# Antibody substitutions against a Pseudomonas lysozyme inhibitor

The target was the C-type lysozyme inhibitor domain-containing protein of Pseudomonas sp. PA15(2017).

Target sequence (residues cited without a prefix): MPAAALVAACMIQVGCGSAPEERFELPGAGPTEIEKSTYQCEGGTTVAVTYANRGDTSVTLLTPPDEKEVLLVRVIAASGAKYVGDRYEWWTKGDSASYTKYADEEISLQCVETK

Starting antibody Fv (heavy chain H: and light chain L:, each numbered sequentially): VH: QVQLPESGPRLVKPSETLSLTCSVSGEIINSPFQMWTWIRQHPGKGLEWIGNIFYRGLTQYSPSLKTRLTISIDTSKNQFYLRLNSATAADTAVYYCARNSPIEEEGGLRGAAMDVWGQGTTVTVSS VL: DIVMTQSPLSLPVTPGEPASISCRSSQSLVERNGNSDLDWYLQKPGQSPQLLIYLASIRFSGVPDRFSGSGSGTYFTLKISRVEAEDVGVYYCMQDYKTPYTFGQGTKVEIK

Predicted complex (target, then binder):
Amino acid sequence: MPAAALVAACMIQVGCGSAPEERFELPGAGPTEIEKSTYQCEGGTTVAVTYANRGDTSVTLLTPPDEKEVLLVRVIAASGAKYVGDRYEWWTKGDSASYTKYADEEISLQCVETK
Amino acid sequence: QVQLPESGPRLVKPSETLSLTCSVSGEIINSPFQMWTWIRQHPGKGLEWIGNIFYRGLTQYSPSLKTRLTISIDTSKNQFYLRLNSATAADTAVYYCARNSPIEEEGGLRGAAMDVWGQGTTVTVSS
Amino acid sequence: DIVMTQSPLSLPVTPGEPASISCRSSQSLVERNGNSDLDWYLQKPGQSPQLLIYLASIRFSGVPDRFSGSGSGTYFTLKISRVEAEDVGVYYCMQDYKTPYTFGQGTKVEIK
């Protein structure tokens, strides 16, 4: 039922054969650089992380255990790199990182990068 | 104020297990951000990192020692431990424990480094 | 493993004069926030090592301002602007960027 209204709107416009796909790009100069890492965390869990950097902009895609990816954005930190988003914090220091999930009770795990 | 005395046998026979205790005083082992560290120094030589442990038991080991090495922690006793199996004369060294911790500074800038060290204990492996 | 190479290994000094110690790493020590994970330690005779400098250039609390660190990436320098008798000992650079953490060979500073 809702699909018929959307199709009708598309058929009105010249060039409708290729609906424009809006993309969100990270701000910054140069290419976006991607790095993927896997971490072994306390309690036997594994956390997958994708880091994306473009100029001064840094984000990460964090895959919590048994959850969908979340986007975290780098914030100012004195040491390592600290990323926050939604109820999650990911803070890297060399080969190690800390994972924090803010819920009714805070969950905090130390993690080390698998080699 | 924080102190990290090392203790254990000073003489170990070859093929036996080298076992040391680091007793932490002036602070309770319960921070997720700190690594508790073993370092050794061979006679007349430089410093060698052995490994780290986080308070819930996650470890990182020197690859050259990993097959013989166990680092463990007992937070109820506020202690962490070094166990190095199959000792040889090459394990003769001064052994240090250290705290590798974020360093808080005015204005929020925070690095991480070994800011507190034990006094060291000499272990000799000799027949 | 990341190899840390110090120069010189022995540095006799006259009190009141400057001293400079270099440290090279076999790989870049720059982490994702742009800082270099290089620390300097001093081991005075008969003592445990003590932290002097972290993040290549930041003095630890209580360290006199005659000590300064500089450098980034793979090359780092510790300078003592005017050496005092209490500054004798062995200086180590160390990387804590990737395990295994590794130290330089040490630079022995002594009064000549």

All structures and binding effects described here were predicted by computer, not measured in a laboratory.

## Round 1: L:Pro100Ala

L:Pro100Ala ranked lower than the starting design, which remained the parent. The proline, in CDR-L3, had no persistent target contact, yet the variant could not be placed reliably on the target. Proline restricts the backbone, so it may have positioned neighbouring L:Thr99, which hydrogen-bonded to Asp95 and Lys115.

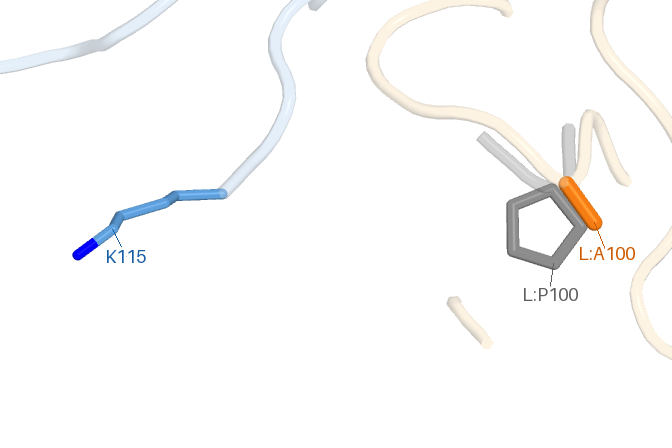
L:Pro100Ala is shown near Lys115, with the old side chain gray, the new one orange and target residues blue, as in the other close-ups. Throughout, dashed lines are the polar contacts of just the one model drawn; the text goes by what most predictions agree on, which may be fewer bonds.

## Round 2: H:Ser31Ala, H:Phe33Leu, H:Arg110Tyr

Predicted binding was weaker with H:Ser31Ala, H:Phe33Leu and H:Arg110Tyr, and the set was dropped. In CDR-H1, H:Ser31 had made no stable contact and H:Phe33 had rested against Ser98, while H:Arg110 in CDR-H3 had leaned on Ala78. The variant's binding mode was uncertain, and these modest contacts did not explain the decline.

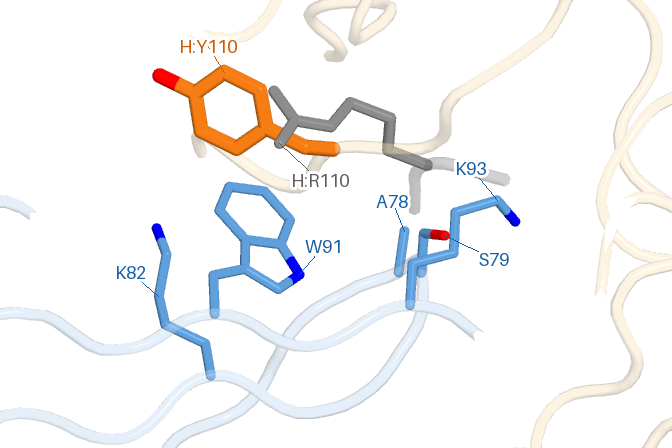
H:Arg110Tyr is shown with Ala78, Ser79, Trp91 and Lys93.

## Round 3: H:Arg56His, H:Arg110Asp, L:Arg32Val

Together, H:Arg56His, H:Arg110Asp and L:Arg32Val were predicted to be severely damaging and were discarded. H:Arg56 in CDR-H2 had formed a salt bridge with Glu42 and a hydrogen bond to the Ser108 backbone. L:Arg32 in CDR-L1 had paired with Glu35, lain against Tyr51 and bonded to Arg74 through backbone. No dependable complex emerged, plausibly because removing three arginines and adding an aspartate suited these acidic partners poorly.

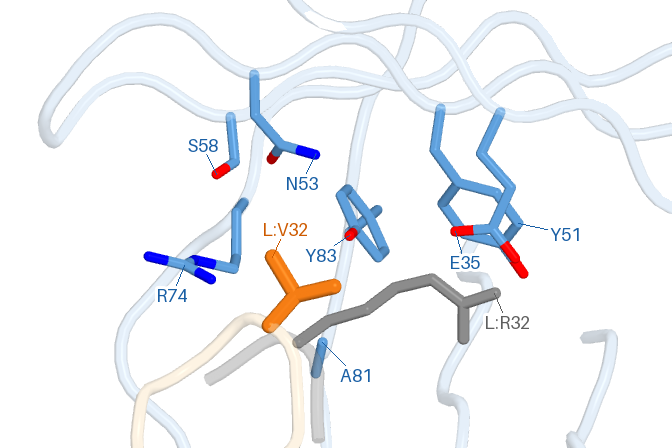
L:Arg32Val, laid onto the earlier design's pose, is shown with Glu35, Tyr51 and Arg74.

## Round 4: H:Leu109Ser, L:Arg32Leu, L:Tyr97Phe

The variant with H:Leu109Ser, L:Arg32Leu and L:Tyr97Phe ranked far lower and was rejected, its position on the target unresolved. H:Leu109 had only grazed Ala78, and L:Tyr97 had bonded to Asp95 through main-chain atoms that phenylalanine also has. Suspicion therefore fell on L:Leu32, which could not pair with Glu35, although its effect was not isolated.

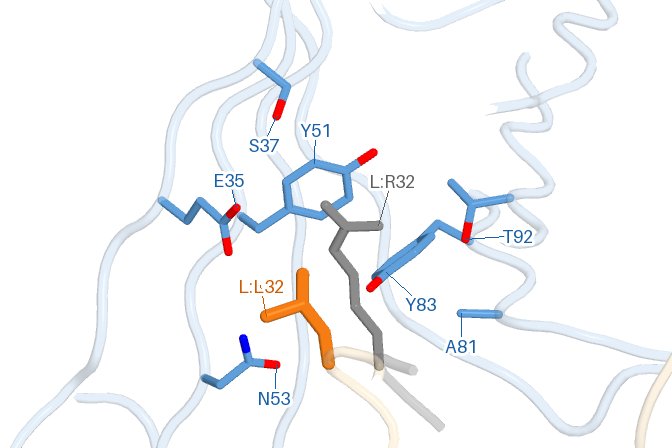
L:Arg32Leu is shown with Glu35, Tyr51 and Tyr83.

## Round 5: H:Arg56Asn, H:Ala112Phe, L:Asn35Leu

H:Arg56Asn, H:Ala112Phe and L:Asn35Leu made predicted binding much weaker, so the parent stayed. No trustworthy structure resulted. Asparagine lacked the charge for the Glu42 salt bridge, and leucine could not reproduce the hydrogen bond from L:Asn35 to the Ala78 backbone. Phenylalanine also added considerable bulk where H:Ala112 had just brushed Ser79.

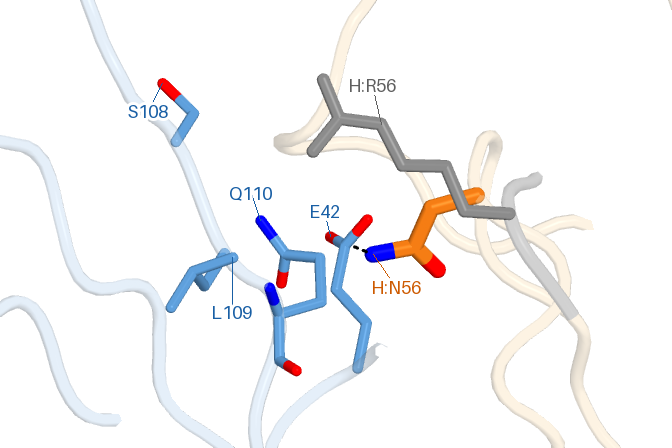
H:Arg56Asn is shown with Glu42, Ser108 and Gln110.

## Round 6: H:Leu58Trp, L:Asn35Tyr, L:Lys98Thr

A far lower rank followed H:Leu58Trp, L:Asn35Tyr and L:Lys98Thr, and none was kept. H:Leu58 had nestled among Glu42, Gln110, Cys111 and Val112, and L:Lys98 had lain against Asp95. The variant had no well-defined placement. Large rings may have crowded the sites of H:Leu58 and L:Asn35, while threonine removed a positive charge beside an acidic residue.

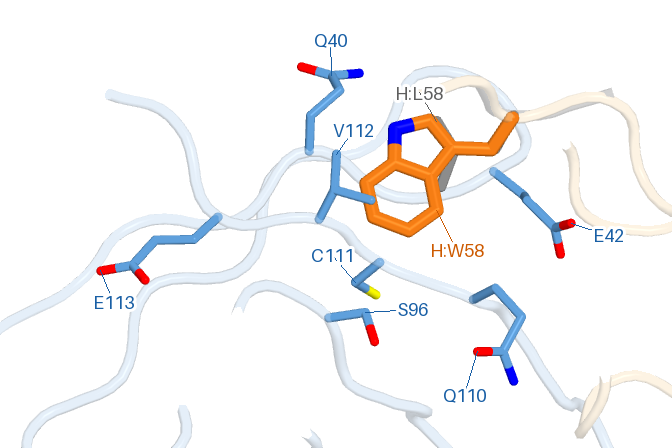
H:Leu58Trp, laid onto the earlier design's pose, is shown with Glu42, Gln110, Cys111 and Val112.

## Round 7: H:Arg56Tyr, H:Arg110Ile, L:Tyr97His

The combination of H:Arg56Tyr, H:Arg110Ile and L:Tyr97His was predicted to be highly damaging and was set aside. With its docking uncertain, the old contacts of H:Arg110 with Ala78 and L:Tyr97 with Asp95 could not be followed. The clearest chemical loss was again at H:56, where a neutral tyrosine could not complement the charge of Glu42.

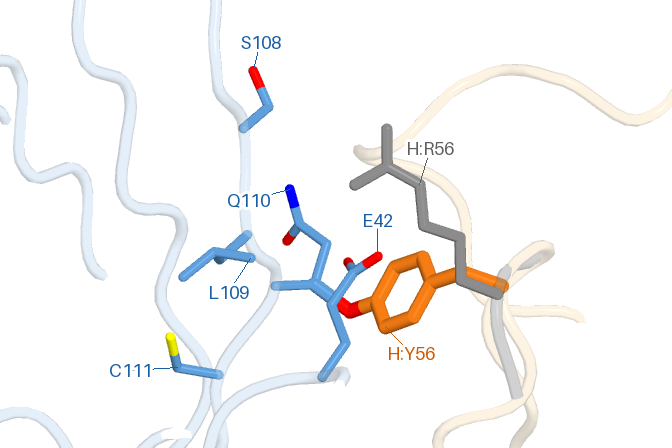
H:Arg56Tyr is shown with Glu42, Ser108 and Gln110.

## Round 8: H:Gly57Lys

On its own, H:Gly57Lys ranked far lower and was abandoned. The glycine had no lasting target contact, but its replacement left no credible bound arrangement. Glycine permits backbone angles that other residues resist, so it may have shaped the CDR-H2 turn presenting H:Arg56 and H:Leu58.

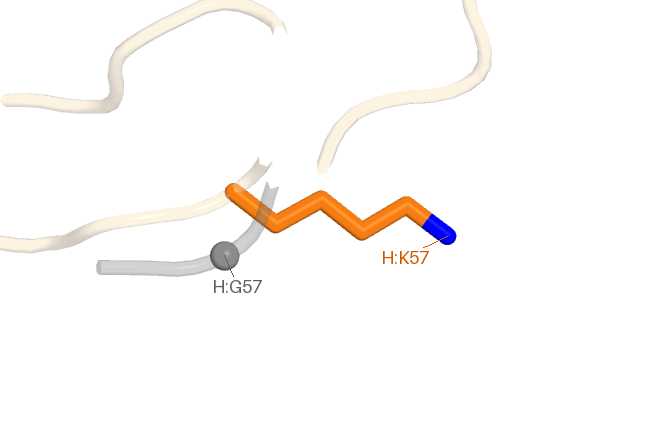
H:Gly57Lys is shown with no target residue close enough to be drawn.

## Round 9: H:Phe54Leu, L:Arg32Thr, L:Asp96Leu

With H:Phe54Leu, L:Arg32Thr and L:Asp96Leu, predicted binding was far weaker, and the starting design remained the parent. H:Phe54 had pressed against Gln110, whereas L:Asp96 had no regular partner. The complex was too uncertain to apportion the loss, but a short, neutral threonine was unlikely to replace the interactions of L:Arg32 with Glu35 and Tyr51.

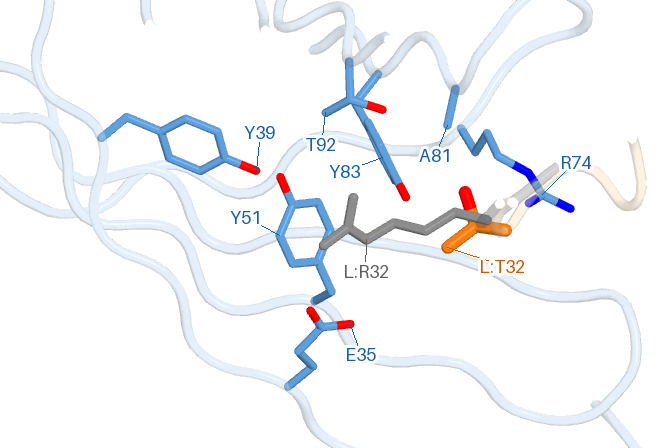
L:Arg32Thr, laid onto the earlier design's pose, is shown with Glu35, Tyr51 and Arg74.

## Round 10: H:Phe33Val, H:Arg56Gln, L:Asn35Asp

H:Phe33Val, H:Arg56Gln and L:Asn35Asp ranked lower as a group and were not retained. The variant's orientation was again unclear. Valine offered less surface to Ser98, glutamine had no charge for Glu42, and aspartate lacked the amide donor that had probably served the Ala78 backbone.

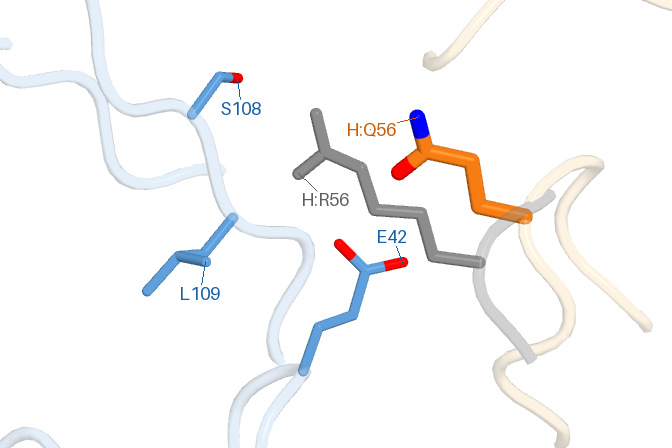
H:Arg56Gln is shown with Glu42, Ser108 and Leu109.

## Round 11: H:Asn30Arg

H:Asn30Arg was predicted to be strongly advantageous and became the parent. The CDR-H1 asparagine had no consistent partner, whereas the longer arginine hydrogen-bonded to the Ser108 backbone. Nearby, H:Pro32 lost its backbone bond to Gln110 but settled against Trp91, and H:Phe33 gained contact with Trp91 and Thr92. The added reach appeared to reseat the loop on the target's strands.

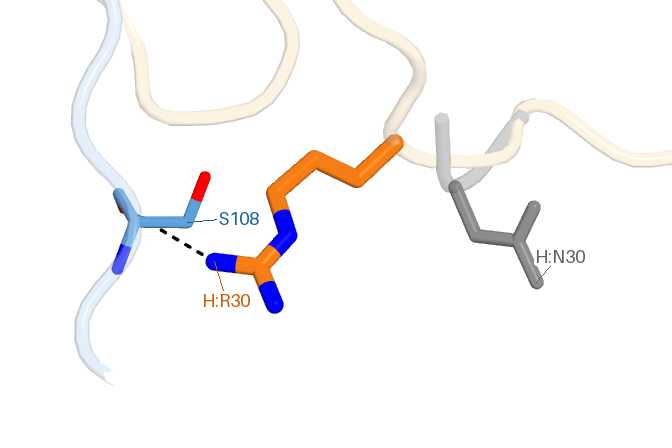
H:Asn30Arg is shown with Ser108.

## Round 12: H:Arg110Tyr, H:Ala112Ile, L:Ala56Val

Predicted binding was stronger with H:Arg110Tyr, H:Ala112Ile and L:Ala56Val, and all three were carried forward. H:Arg110 had only skimmed Ala78 and Ser79, and H:Ala112 had hardly reached Lys93. Now H:Tyr110 lay against Trp91, H:Ile112 fitted among Ser79, Trp91 and Lys93, and both formed backbone hydrogen bonds with Ser79. H:Leu109 also met Ile76 and Ala77, although the salt bridge from L:Lys98 to Glu113 disappeared.

Neither residue at L:56 held a target contact, so fuller CDR-H3 packing was the likeliest explanation. H:Arg110Tyr had also been in the lower-ranked set of round 2, so that result had not been a verdict on each member.

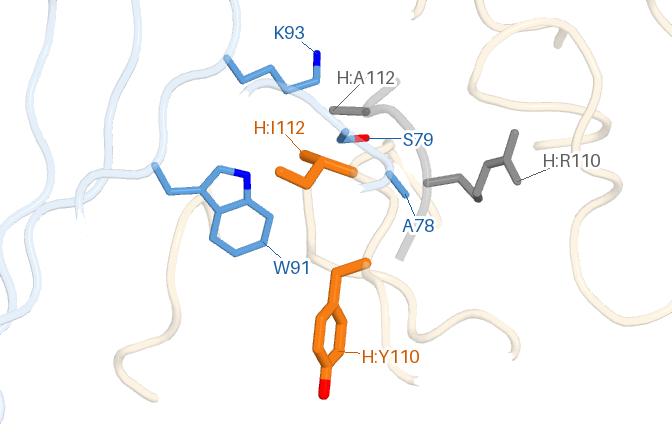
H:Ala112Ile and H:Arg110Tyr are shown with Ala78, Ser79, Trp91 and Lys93.

## Round 13: H:Pro32Gly, H:Gly111Thr, L:Arg32Val

H:Pro32Gly, H:Gly111Thr and L:Arg32Val ranked far below the parent and were discarded. H:Gly32 bonded to Gln110 through backbone but lacked the proline's contact with Trp91. L:Val32 lost the Glu35 salt bridge and the Tyr51 packing, touching its surroundings only lightly. H:Thr111, like the glycine, merely brushed Ala78 and Ser79, while adjacent H:Ile112 lost its bond to Ser79. Several anchors thus seemed to loosen together.

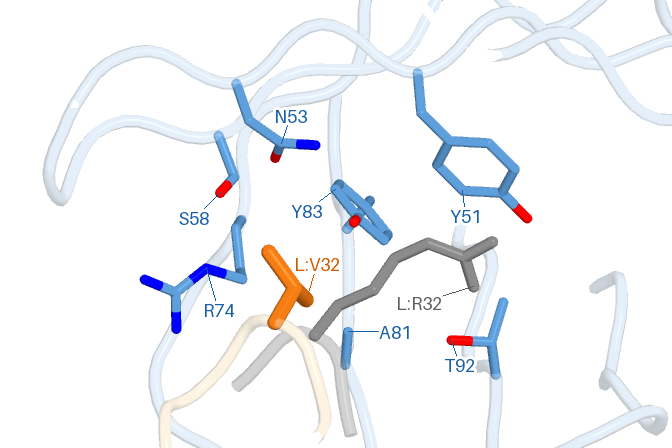
L:Arg32Val is shown with Tyr51, Arg74, Ala81 and Tyr83.

## Round 14: H:Phe33His

The single substitution H:Phe33His was predicted to be damaging and was rejected. Phenylalanine had covered Trp91, Thr92, Lys93, Ser96, Ala97 and Ser98 and made a backbone bond to Gln110. Histidine offered only a hydrogen bond to Ser98, and H:Pro32 shifted from Trp91 to Ser108. Broad nonpolar coverage seemed more valuable here than that polar link.

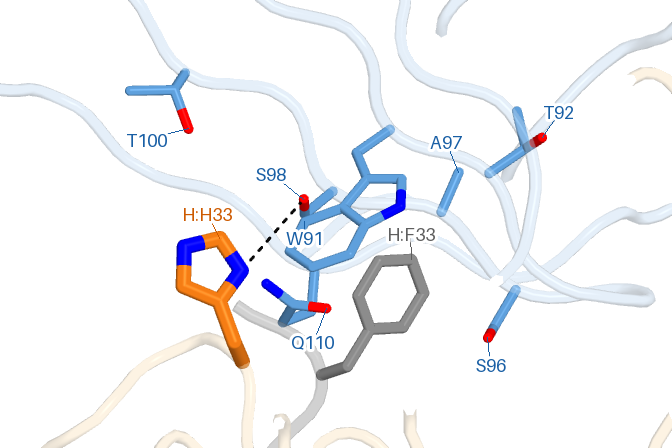
H:Phe33His is shown with Trp91, Ser96, Ala97 and Ser98.

## Round 15: H:Pro32Ile, H:Phe54Ile, L:Tyr97Asn

Much weaker predicted binding followed H:Pro32Ile, H:Phe54Ile and L:Tyr97Asn, leaving the parent unchanged. H:Ile54 preserved contact with Gln110, but H:Ile32 met Ser108 instead of Trp91, and H:Ile112 also left Trp91. L:Asn97 lost the tyrosine's packing against Gly94 and its main-chain bond to Asp95. As in rounds 13 and 14, a lower rank accompanied the departure of H:32 from Trp91.

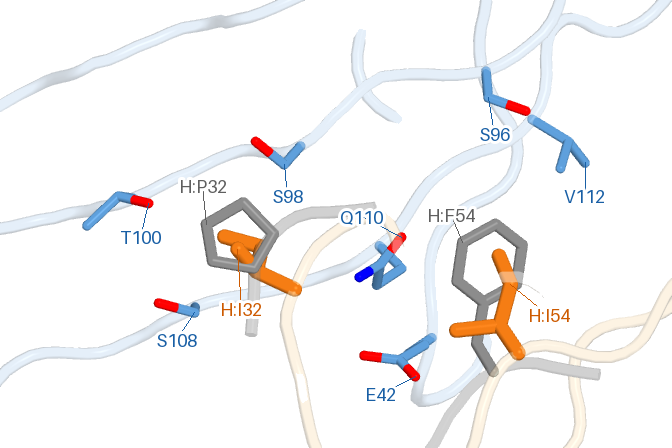
H:Pro32Ile and H:Phe54Ile are shown with Ser98, Ser108, Gln110 and Val112.

## Round 16: H:Arg30Tyr, H:Ser31Ala, H:Phe33Leu

H:Arg30Tyr, H:Ser31Ala and H:Phe33Leu ranked higher and formed the new parent. In place of arginine's bond to the Ser108 backbone, tyrosine hydrogen-bonded to Ser98 and Gln110 and rested against Ser108 and Gln110. H:Ala31, like the serine, only grazed Gln110. H:Leu33 gave up Thr92 and Lys93 but kept the other contacts of phenylalanine, including Trp91.

Salt bridges from H:Arg56 to Glu42 and L:Lys98 to Glu113 returned, while L:Arg32 lost its bond to Arg74. The other two substitutions had appeared in round 2 in a different background, which made H:Tyr30 a plausible but unproven source of the gain.

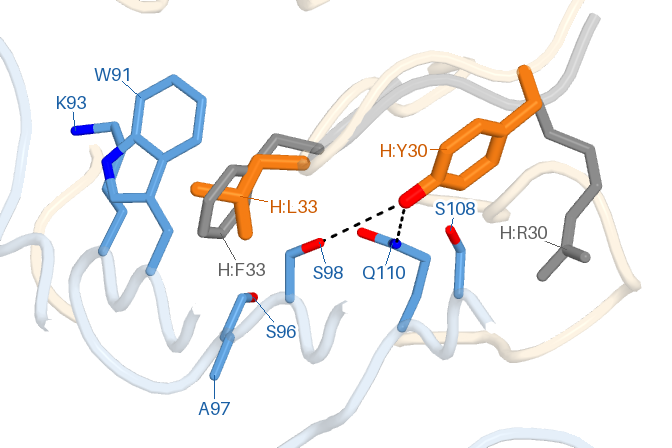
H:Phe33Leu and H:Arg30Tyr are shown with Trp91, Ser98, Ser108 and Gln110.

## Round 17: H:Tyr110Phe

H:Tyr110Phe was predicted to be tolerated, ranking about level with the parent, which was retained. Phenylalanine kept both the Trp91 contact and the main-chain bond with Ser79, suggesting that the hydroxyl contributed little.

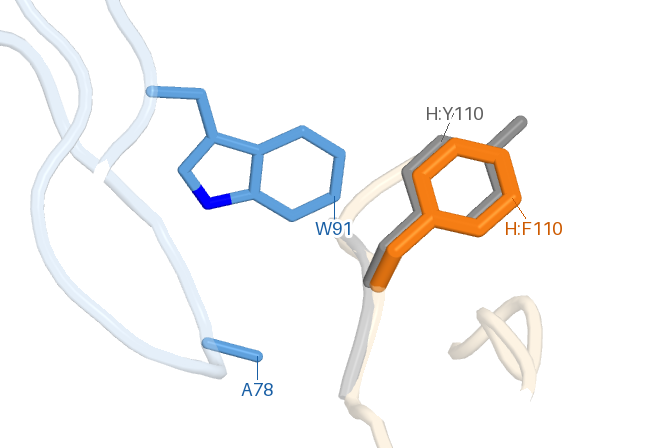
H:Tyr110Phe is shown with Ala78 and Trp91.

## The resulting design and the target's preferences

The best design came from round 16 and ranked far higher than the start, with a confidently predicted interface. It carried H:Asn30Tyr, H:Ser31Ala, H:Phe33Leu, H:Arg110Tyr, H:Ala112Ile and L:Ala56Val.

Final sequence: VH: QVQLPESGPRLVKPSETLSLTCSVSGEIIYAPLQMWTWIRQHPGKGLEWIGNIFYRGLTQYSPSLKTRLTISIDTSKNQFYLRLNSATAADTAVYYCARNSPIEEEGGLYGIAMDVWGQGTTVTVSS VL: DIVMTQSPLSLPVTPGEPASISCRSSQSLVERNGNSDLDWYLQKPGQSPQLLIYLVSIRFSGVPDRFSGSGSGTYFTLKISRVEAEDVGVYYCMQDYKTPYTFGQGTKVEIK

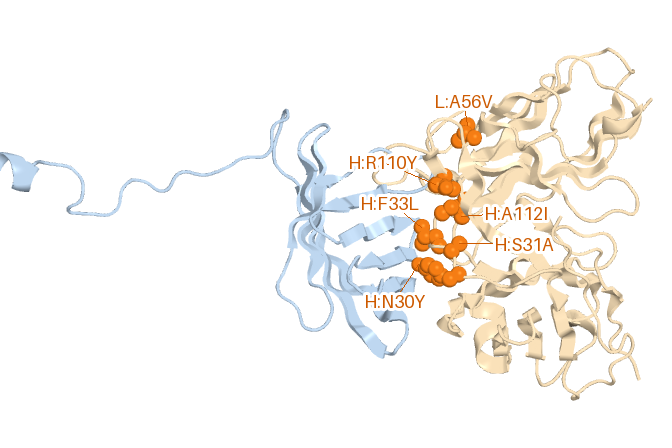
The whole final complex is shown with the target pale blue, the binder pale orange and side chains that differ from the start as orange spheres.

The predictions favored nonpolar coverage of Trp91, supplied by H:Pro32, leucine or phenylalanine at H:33, tyrosine or phenylalanine at H:110, and H:Ile112. They also favored a hydrogen-bonding side chain at H:30 large enough to reach the strand bearing Ser108 and Gln110. Alongside, H:Phe54 met Gln110 and H:Leu58 covered Cys111 and Val112.

Around this centre, the preferred design matched charges: H:Arg56 with Glu42, L:Arg32 with Glu35, L:Lys98 with Glu113, and L:Asp37 and L:Asp96 with Lys93. The amides of L:Asn33 and L:Asn35 bonded to the backbone of the loop from Ala77 to Gly80, and L:Thr99 bonded to Asp95.

The predictions disfavored histidine at H:33, lysine in place of H:Gly57 and alanine in place of L:Pro100, the last two despite having no steady target contact to lose. Every variant that replaced H:Arg56, L:Arg32, L:Asn35, L:Tyr97 or H:Pro32 also ranked lower, so these appeared best preserved, although none was changed alone.